# Design review: a minibinder for a haloarchaeal GNAT acetyltransferase

The target is a GNAT-family acetyltransferase from Halobacteria; the chain shown may be one domain of it.

Target sequence: MDIEVRPAASPTEFRAALVVNRAAWRDAYAGILPDERLDAMTIPDGVELQERYDRATADGRSLLVAVDREPGAVVGFADALWTDDRKAFCERDDAELRAIYVDPDAQGSGVGTALLEAVIERAPSEFDRLVLETFTENRAARAFYEARGFERVGASAFEVDGKSYPTAVYARSV

Starting binder, 81 residues: MDVRVLRVEGDKIVAEVRYKGLTLVLDLRNRNRERRRISGRDYEVIRQYIEGDKAVVIVRLSDGEIREYSVYIEYYTWFLL

This is the structural model for those sequences.
Amino acid sequence: MDIEVRPAASPTEFRAALVVNRAAWRDAYAGILPDERLDAMTIPDGVELQERYDRATADGRSLLVAVDREPGAVVGFADALWTDDRKAFCERDDAELRAIYVDPDAQGSGVGTALLEAVIERAPSEFDRLVLETFTENRAARAFYEARGFERVGASAFEVDGKSYPTAVYARSV
Amino acid sequence: MDVRVLRVEGDKIVAEVRYKGLTLVLDLRNRNRERRRISGRDYEVIRQYIEGDKAVVIVRLSDGEIREYSVYIEYYTWFLL
Repeated sequence: MDIEVRPAASPTEFRAALVVNRAAWRDAYAGILPDERLDAMTIPDGVELQERYDRATADGRSLLVAVDREPGAVVGFADALWTDDRKAFCERDDAELRAIYVDPDAQGSGVGTALLEAVIERAPSEFDRLVLETFTENRAARAFYEARGFERVGASAFEVDGKSYPTAVYARSV
Repeated sequence: MDVRVLRVEGDKIVAEVRYKGLTLVLDLRNRNRERRRISGRDYEVIRQYIEGDKAVVIVRLSDGEIREYSVYIEYYTWFLL
């Protein structure tokens, strides 16, 4: 697989990233999140898609896509930010990795590592750490980050529909 | 009611937000550039609503200052809506 990692260039590529996100969530979180929650994931279009793309690519954010050059399909993405919209577990000098997801059919090809490396390379040098949260039950994600220099530094939660799903907070020097 | 304030924690408001069939607990961030912290006893909620994909709470402080606390909901549910 011949992968290029770069900033998303259009709302069309952003939409493709949202499709990857939905597929990856359904694959990774079956048995962790309710099926009803996973089945309710929708993909915006039109004005909503454009507005969300504009926010995802605004100053202080890094929205990267991984493109399989043959056939030119988006197979992964990453989203990072260093604005005031960072989650509360972030400190002033933290960049937040909000998401890395790879299409289930493209996993095991080094795409996730390439995306993470690009996030780190593109983050402004004034930020000292890259920080994220992942569900504590997502063993694959935790193993991925631990293998790449992240350490658990805290705990948080994802609260939806009256239920609290614990998350682990991970950080790495950058 | 689509936005309900639960508590204040530091310079944020924690709120329950009903959005596209989901009930979420989100941290709404101070959108004014002032860094003065708000205490749980020194504010009045004067509006709370969703506009587009943004959850908003407007408060009045005891000195008369009006503040907006808000978040784009996709920042918590990332790509879900």

The structures and outcomes below are all computed: each effect is a structure prediction model's view of the interface, and none has been confirmed by experiment.

## Round 1: Y76W/L81F

Predicted binding verdict, Y76W/L81F in the binder: steady. The starting design, which was the first template, stayed in place. Y76, in the C-terminal helix, had only grazed the target's F158; W76 packed against the target's K87 instead. L81, the last residue of the tail, had no lasting contact, and F81 gained a hydrogen bond from its backbone to the target's R52. The binder also shifted in its modelled pose, bringing E74 against R52, Y75 against R55 and T77 against F158. These new contacts probably replaced others of similar worth.

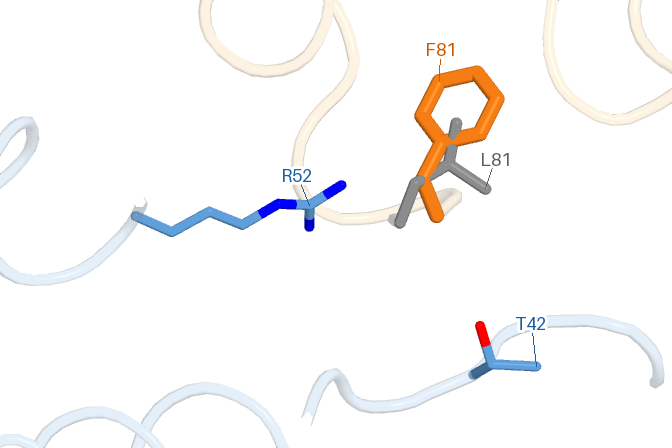
Close-up of L81F with the target's T42 and R52; the old side chain is gray, the new one orange and the target's residues blue. The close-ups each come from a single predicted structure, whose polar contacts are dashed; the description keeps to bonds found in a majority of the models.

## Round 2: Y76W/W78M/F79V

Y76W/W78M/F79V in the binder is expected to leave affinity for the target about where it was, so the template did not change. W76 made backbone hydrogen bonds to the target's N21 and W25. In the tail, W78 had covered the target's F77, R98 and A99, while M78 sat on F158. F79 had packed against F14, L18 and F77; V79 moved to W25, Y29, T134 and F135, with a backbone hydrogen bond to Y101. All three new residues found partners, so losses and gains may have roughly cancelled.

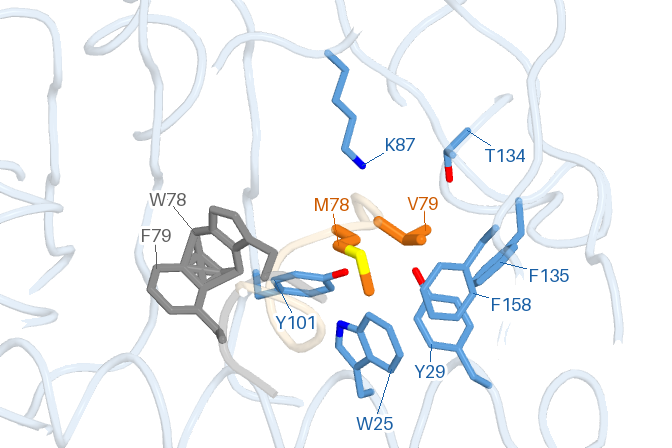
Close-up of F79V and W78M, the old binder laid onto the new pose, with the target's W25, Y29, K87, Y101, T134, F135 and F158.

## Round 3: L24F/E74L

The L24F/E74L variant is likely to bind the target less avidly than the template, which was kept. L24 lies on the third strand and had packed against the target's V160. E74, in the helix, had formed a salt bridge with the target's R55. The variant's position on the target was not predicted with confidence, so its new contacts cannot be read. One plausible cost is at position 74, since leucine has no charge to pair with R55, but the two swaps were not separated.

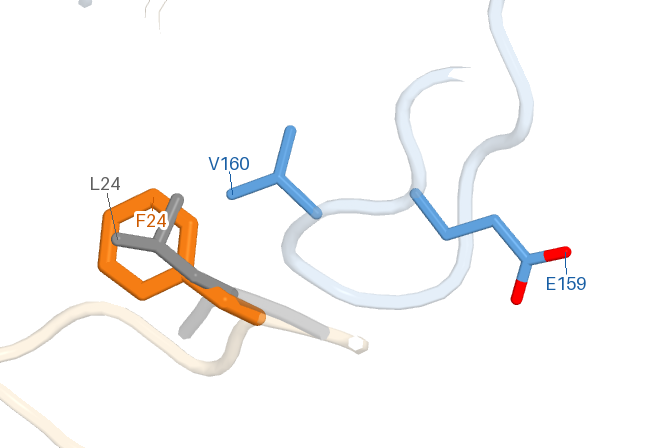
Close-up of L24F with the target's E159 and V160.

## Round 4: K20F/Y75F/W78F

Variant K20F/Y75F/W78F is predicted to be strongly affinity-lowering, and the template stood. In the template, K20, in a loop, paired with the target's E48. Y75, in the helix, made slight contact with K87 and R98, and W78 covered F77, R98 and A99. The model settled on no reliable placement for the variant. Each swap put in a phenylalanine, whose side chain cannot hydrogen-bond, so the loss of polar groups may have contributed. Which position mattered most is unknown.

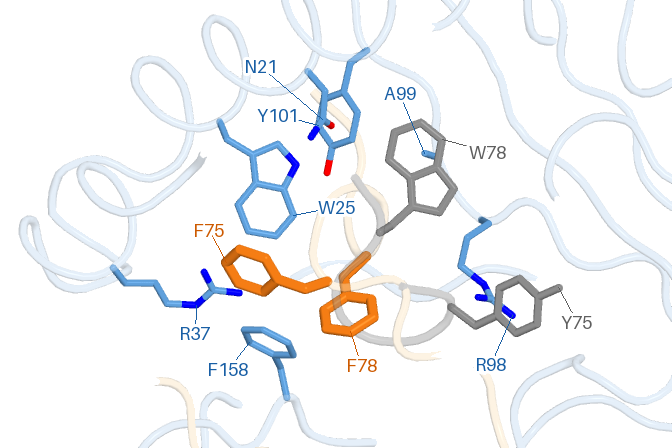
Close-up of W78F and Y75F, the variant laid onto the earlier design's pose, with the target's N21, W25, R37, R98, A99, Y101 and F158.

## Round 5: V25A/Y76F/L81Q

Predicted binding verdict, V25A/Y76F/L81Q in the binder: steady, with no change of template. On the third strand, A25 still packed against the target's E159 and bonded to it backbone to backbone. F76 packed on the target's F14, L18, F77 and D79, where Y76 had only brushed F158. At the tail's end, Q81 formed backbone hydrogen bonds to Y29, Y101, T134 and N138 and packed on A99, I100 and Y145. The contacts do not explain why so many additions brought no predicted gain.

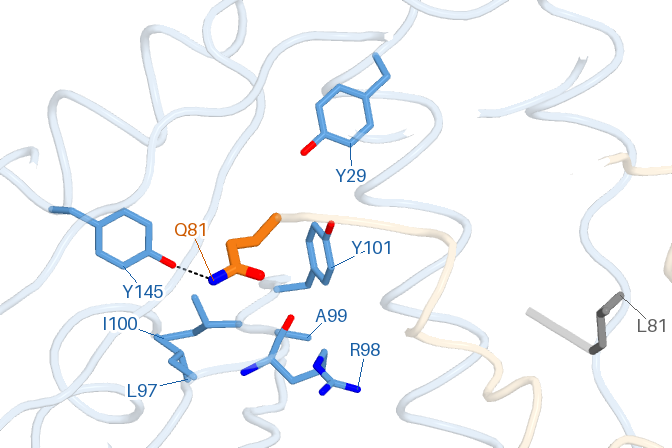
Close-up of L81Q, the old binder laid onto the new pose, with the target's Y29, L97, R98, A99, I100, Y101 and Y145.

## Round 6: Y72K/F79G/L80I

Y72K/F79G/L80I in the binder is expected to lower affinity for the target by a wide margin, so the template was retained. Y72, on the last strand, had packed on the target's R55. F79 had filled a space beside F14, L18 and F77, and L80 had rested on W25. No trustworthy arrangement emerged for the new residues. Glycine has no side chain to replace the phenylalanine ring at position 79, which is a likely part of the loss, though the other two swaps may share it.

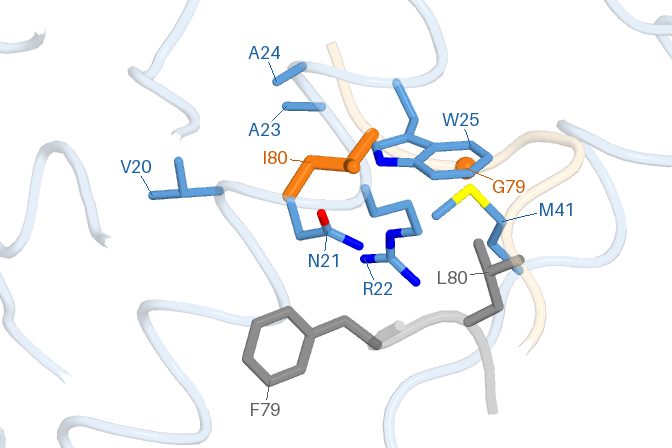
Close-up of L80I and F79G, the variant laid onto the earlier design's pose, with the target's V20, N21, R22, A23, A24, W25 and M41.

## Round 7: V25I/V56Y/L80Y

The V25I/V56Y/L80Y variant is likely to bind the target less avidly than the template, which remained in use. I25 kept V25's packing on the target's E159 and bonded to it through the backbone. Position 56, on the fifth strand, had no lasting contact before or after. L80 had packed on W25, whereas Y80 made only glancing contact with residues including Y29, Y101 and Y145. Losing W25 without a firm replacement may explain the result, but the swaps came as a set.

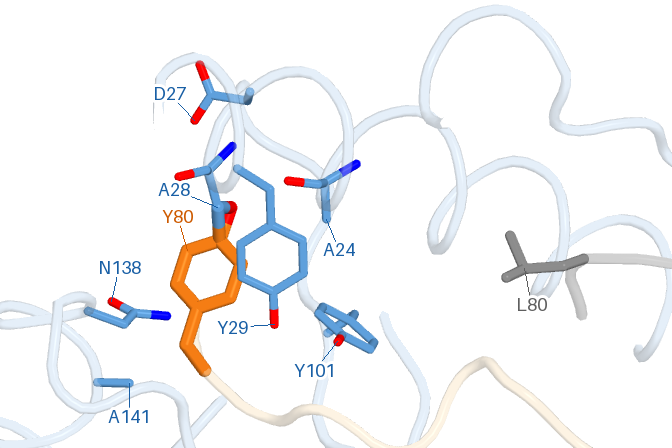
Close-up of L80Y, the old binder laid onto the new pose, with the target's A24, D27, A28, Y29, Y101, N138 and A141.

## Round 8: L24Q/E74R

Variant L24Q/E74R is predicted to be strongly affinity-lowering, and the template carried on. L24 had packed on the target's V160, and E74 had paired with its R55. The variant's pose was too uncertain to show what Q24 and R74 did. At position 74 the charge was reversed, so arginine would probably be repelled by R55. Glutamine is also more polar than the leucine it replaced beside V160, and the two effects cannot be told apart here.

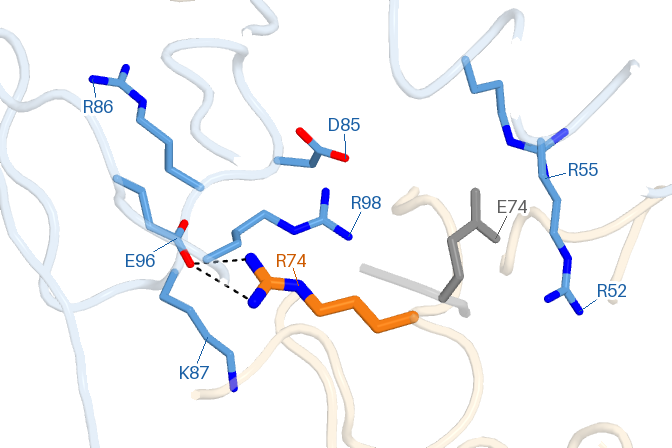
Close-up of E74R with the target's R52, R55, D85, R86, K87, E96 and R98.

## Round 9: R31F/T77E/L80I

Predicted binding verdict, R31F/T77E/L80I in the binder: worsened. The template was unchanged. R31, in a loop, had held a salt bridge with the target's D85, and F31 made no lasting contact. In the helix, T77 had only skimmed R37; E77 formed a salt bridge with R98 and packed on K87. I80 gave up W25 for E133 and F135, with backbone hydrogen bonds to Y29 and Y101. The pose shifted as well. Phenylalanine cannot answer D85's charge, which may have outweighed the gains.

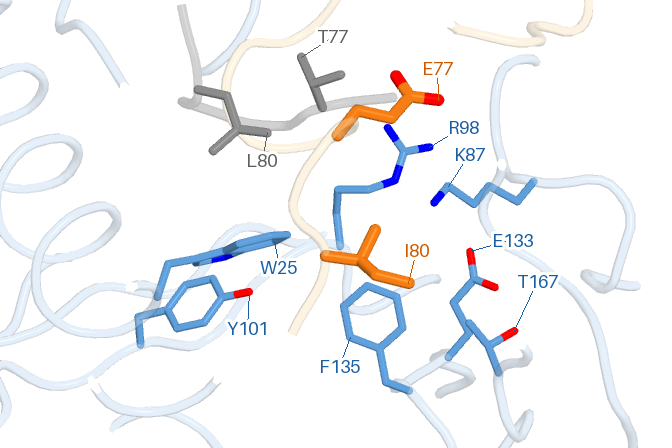
Close-up of L80I and T77E, the old binder laid onto the new pose, with the target's W25, K87, R98, Y101, E133, F135 and T167.

## Round 10: T77I/L81N

T77I/L81N in the binder is expected to raise affinity for the target, and this variant became the new template. I77 packed on the target's A40 and M41 and made a backbone hydrogen bond to R37. L81 had held nothing firmly. N81 bonded through its backbone to Y29, T134 and R98, and through its side chain to Y145 and the backbone of L97. It also packed on R98, A99 and Y145. Nearby, K20 exchanged its salt bridge with E48 for hydrogen bonds to T42 and the backbone of A40. A small polar side chain probably suits the tail's end, though T77I may deserve part of the credit.

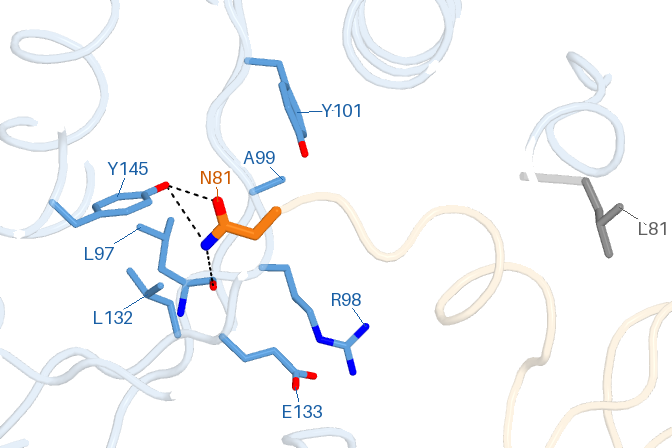
Close-up of L81N, the old binder laid onto the new pose, with the target's L97, R98, A99, Y101, L132, E133 and Y145.

## Round 11: K20R/W78M/L80Y

The K20R/W78M/L80Y variant is likely to bind the target less avidly than the new template, which was kept. R20 held on to the target's T42 and regained a salt bridge with E48, but lost the bond to A40's backbone. W78 had packed across L18, N21, R22, M41, T42 and I43; M78 kept only L18 and M41, plus a backbone hydrogen bond to N21. Y80 gained broad contact, including W25, F135, F158 and a hydrogen bond to E133. Methionine's smaller, non-aromatic side chain may have cost more than Y80 added.

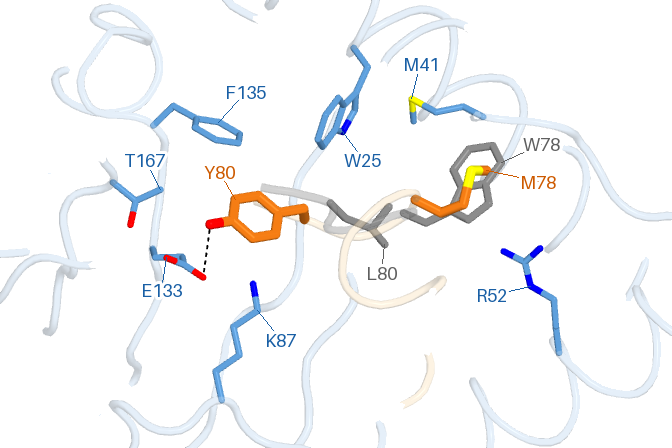
Close-up of L80Y and W78M with the target's W25, M41, R52, K87, E133, F135 and T167.

## Round 12: Y75I/L80E

Variant Y75I/L80E is predicted to be strongly affinity-lowering, so the template held. Y75 had hydrogen-bonded to the target's R61 and D79, packed around R61, L81 and R98, and bonded to R98 through its backbone. I75 merely grazed R52. E80 kept a backbone hydrogen bond to Y101 and added one to Y29, but sat close to E133, which carries the same charge. The pose also shifted. Isoleucine cannot replace tyrosine's hydrogen bonds, a likely contributor alongside the crowding of negative charge at position 80.

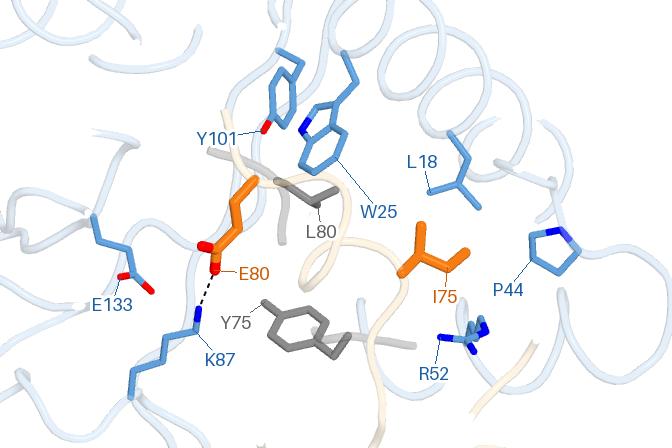
Close-up of L80E and Y75I with the target's L18, W25, P44, R52, K87, Y101 and E133.

## Round 13: V25I/R29M

Predicted binding verdict, V25I/R29M in the binder: steady, and the template stayed. Both positions are on the third strand. I25 packed on the target's E159 just as V25 had. R29 had used its side chain to hydrogen-bond to the backbone of R86, while M29 barely met D84. That single bond at the edge of the interface probably adds little.

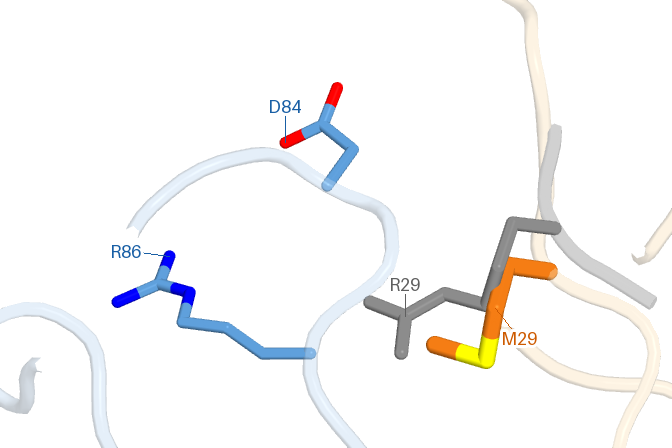
Close-up of R29M with the target's D84 and R86.

## Round 14: L22W/R31K/F79N

L22W/R31K/F79N in the binder is expected to lower affinity for the target, leaving the template as it was. L22, on the third strand, had packed on the target's E36, R37 and A40; W22 kept R37, lost the other two and reached V160. K31 preserved the salt bridge with D85, and N79, like F79, packed on R98. K20 swung back to E48, giving up T42 and A40, and Y76 lost its backbone bond to R37. Tryptophan's extra bulk may have disturbed this region, but F79N could also have contributed.

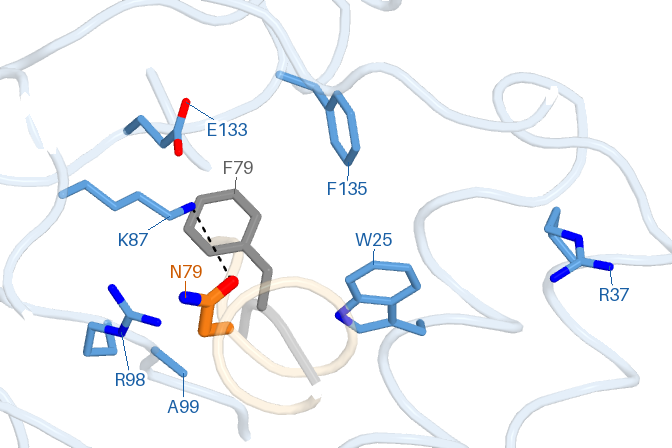
Close-up of F79N with the target's W25, R37, K87, R98, A99, E133 and F135.

## Round 15: R29M/Y72R

The R29M/Y72R variant is likely to bind the target about as well as the template, which was not replaced. M29 packed on the target's A88 in place of R29's bond to the backbone of R86. R72 still packed on R55, as Y72 had, despite the two positive charges lying close together. L22 lost A40, and Y75 lost the target's L81. Arginine's long side chain can still cover R55, which may offset the repulsion.

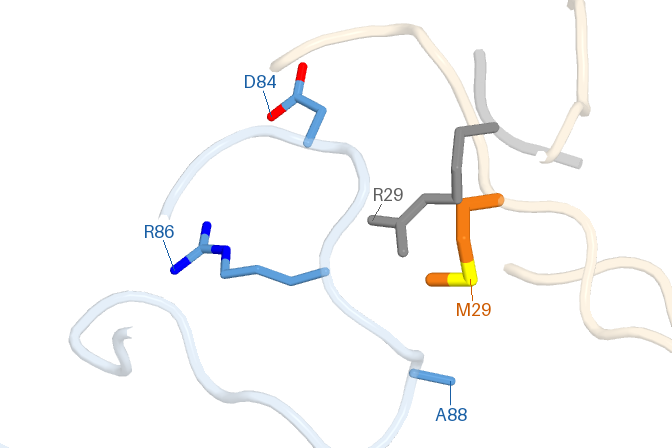
Close-up of R29M with the target's D84, R86 and A88.

## Round 16: K12Y/D27P/L80Y

Variant K12Y/D27P/L80Y is predicted to be affinity-enhancing, and it became the template. Y12, on the second strand, packed on the target's A88 as K12 had. D27 had scarcely touched A88, and P27 had no lasting contact. The largest change was in the tail. L80 had offered one backbone hydrogen bond, to Y101; Y80 kept it, added another to W25, packed on W25, E133, F135 and F158, and hydrogen-bonded to E133 through its side chain. Tyrosine's ring and hydroxyl probably suit this mixed surface, but the swaps were not tested apart.

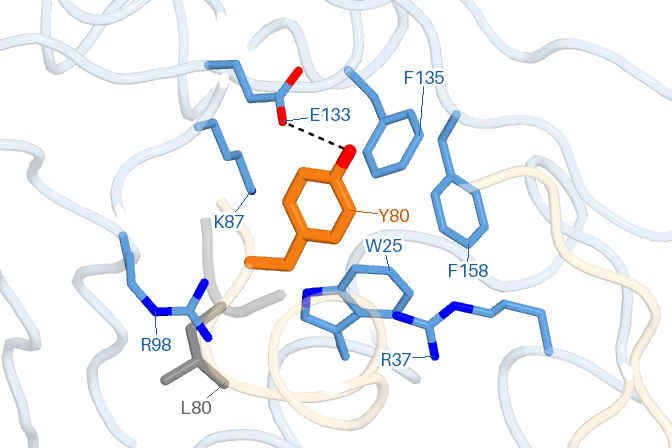
Close-up of L80Y with the target's W25, R37, K87, R98, E133, F135 and F158.

## Round 17: R29P/W78M/N81L

Predicted binding verdict, R29P/W78M/N81L in the binder: much worsened, so the template from round 16 stood. P29 only brushed the target's D84, which R29 had packed on and bonded to through its backbone. M78 lost W78's wide packing, keeping a backbone hydrogen bond to N21 and touching R52. L81 packed on E133 and F135 with one backbone bond to Y101, in place of N81's network around Y29, R98, I100, T134 and Y145. Leucine's side chain cannot hydrogen-bond, a probable part of the loss.

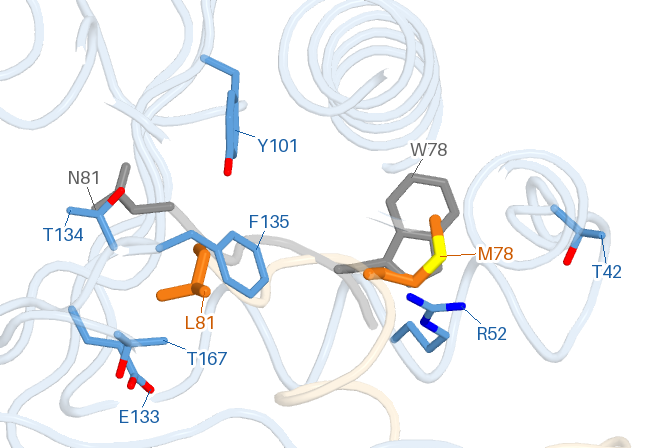
Close-up of N81L and W78M with the target's T42, R52, Y101, E133, T134, F135 and T167.

## The design that came out ahead

The round 16 variant finished as the overall best, and is predicted to bind far better than the starting design. It differs from the start by K12Y/D27P/T77I/L80Y/N81, the last in place of leucine.

Final binder: MDVRVLRVEGDYIVAEVRYKGLTLVLPLRNRNRERRRISGRDYEVIRQYIEGDKAVVIVRLSDGEIREYSVYIEYYIWFYN

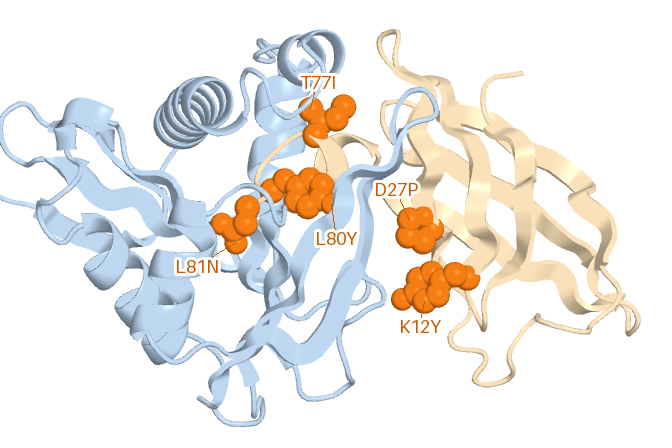
The whole final complex, with the target in pale blue, the binder in pale orange and the side chains that differ from the start as orange spheres.

## What this target wants from a binder

The predictions favor a binder that holds the target mainly through its C-terminal helix and tail, residues 74 to 81, with the third strand in support.

At position 75, they favor tyrosine, which packs among the target's R55, R61 and R98 and hydrogen-bonds to R61. Both phenylalanine and isoleucine came with large predicted losses, though always beside other swaps. At 74, a negative charge suits the nearby R52 and R55; leucine and arginine both fared worse, each paired with a change at L24. Position 76 is forgiving, as tryptophan and phenylalanine were both neutral.

At 77, isoleucine against A40 and M41 belongs to a predicted gain, while glutamate belongs to a loss. At 78, tryptophan is the safest choice: methionine was neutral once and in losing sets twice, and phenylalanine was in a losing set. At 79, a sizeable hydrophobic residue looks best, since valine was tolerated but glycine and asparagine sat in losing variants.

Position 80 depends on context. Tyrosine appeared in two losing sets before the winning one, where it met W25, F135, F158 and E133. Glutamate, close to E133, is best avoided. At 81, asparagine is favored for its hydrogen bonds; phenylalanine and glutamine were neutral on the starting design, and going back to leucine accompanied a large loss.

Elsewhere, the predictions favor keeping K20 near T42 and A40, leucines at 22 and 24 against the target's hydrophobic V160, and a positive charge at 31 opposite D85. Position 25 accepts small changes, and 29 accepts methionine, while proline there came with a large loss. Every one of these lessons rests on swaps made in groups, so single changes at 77, 80 and 81 would be the most informative next test.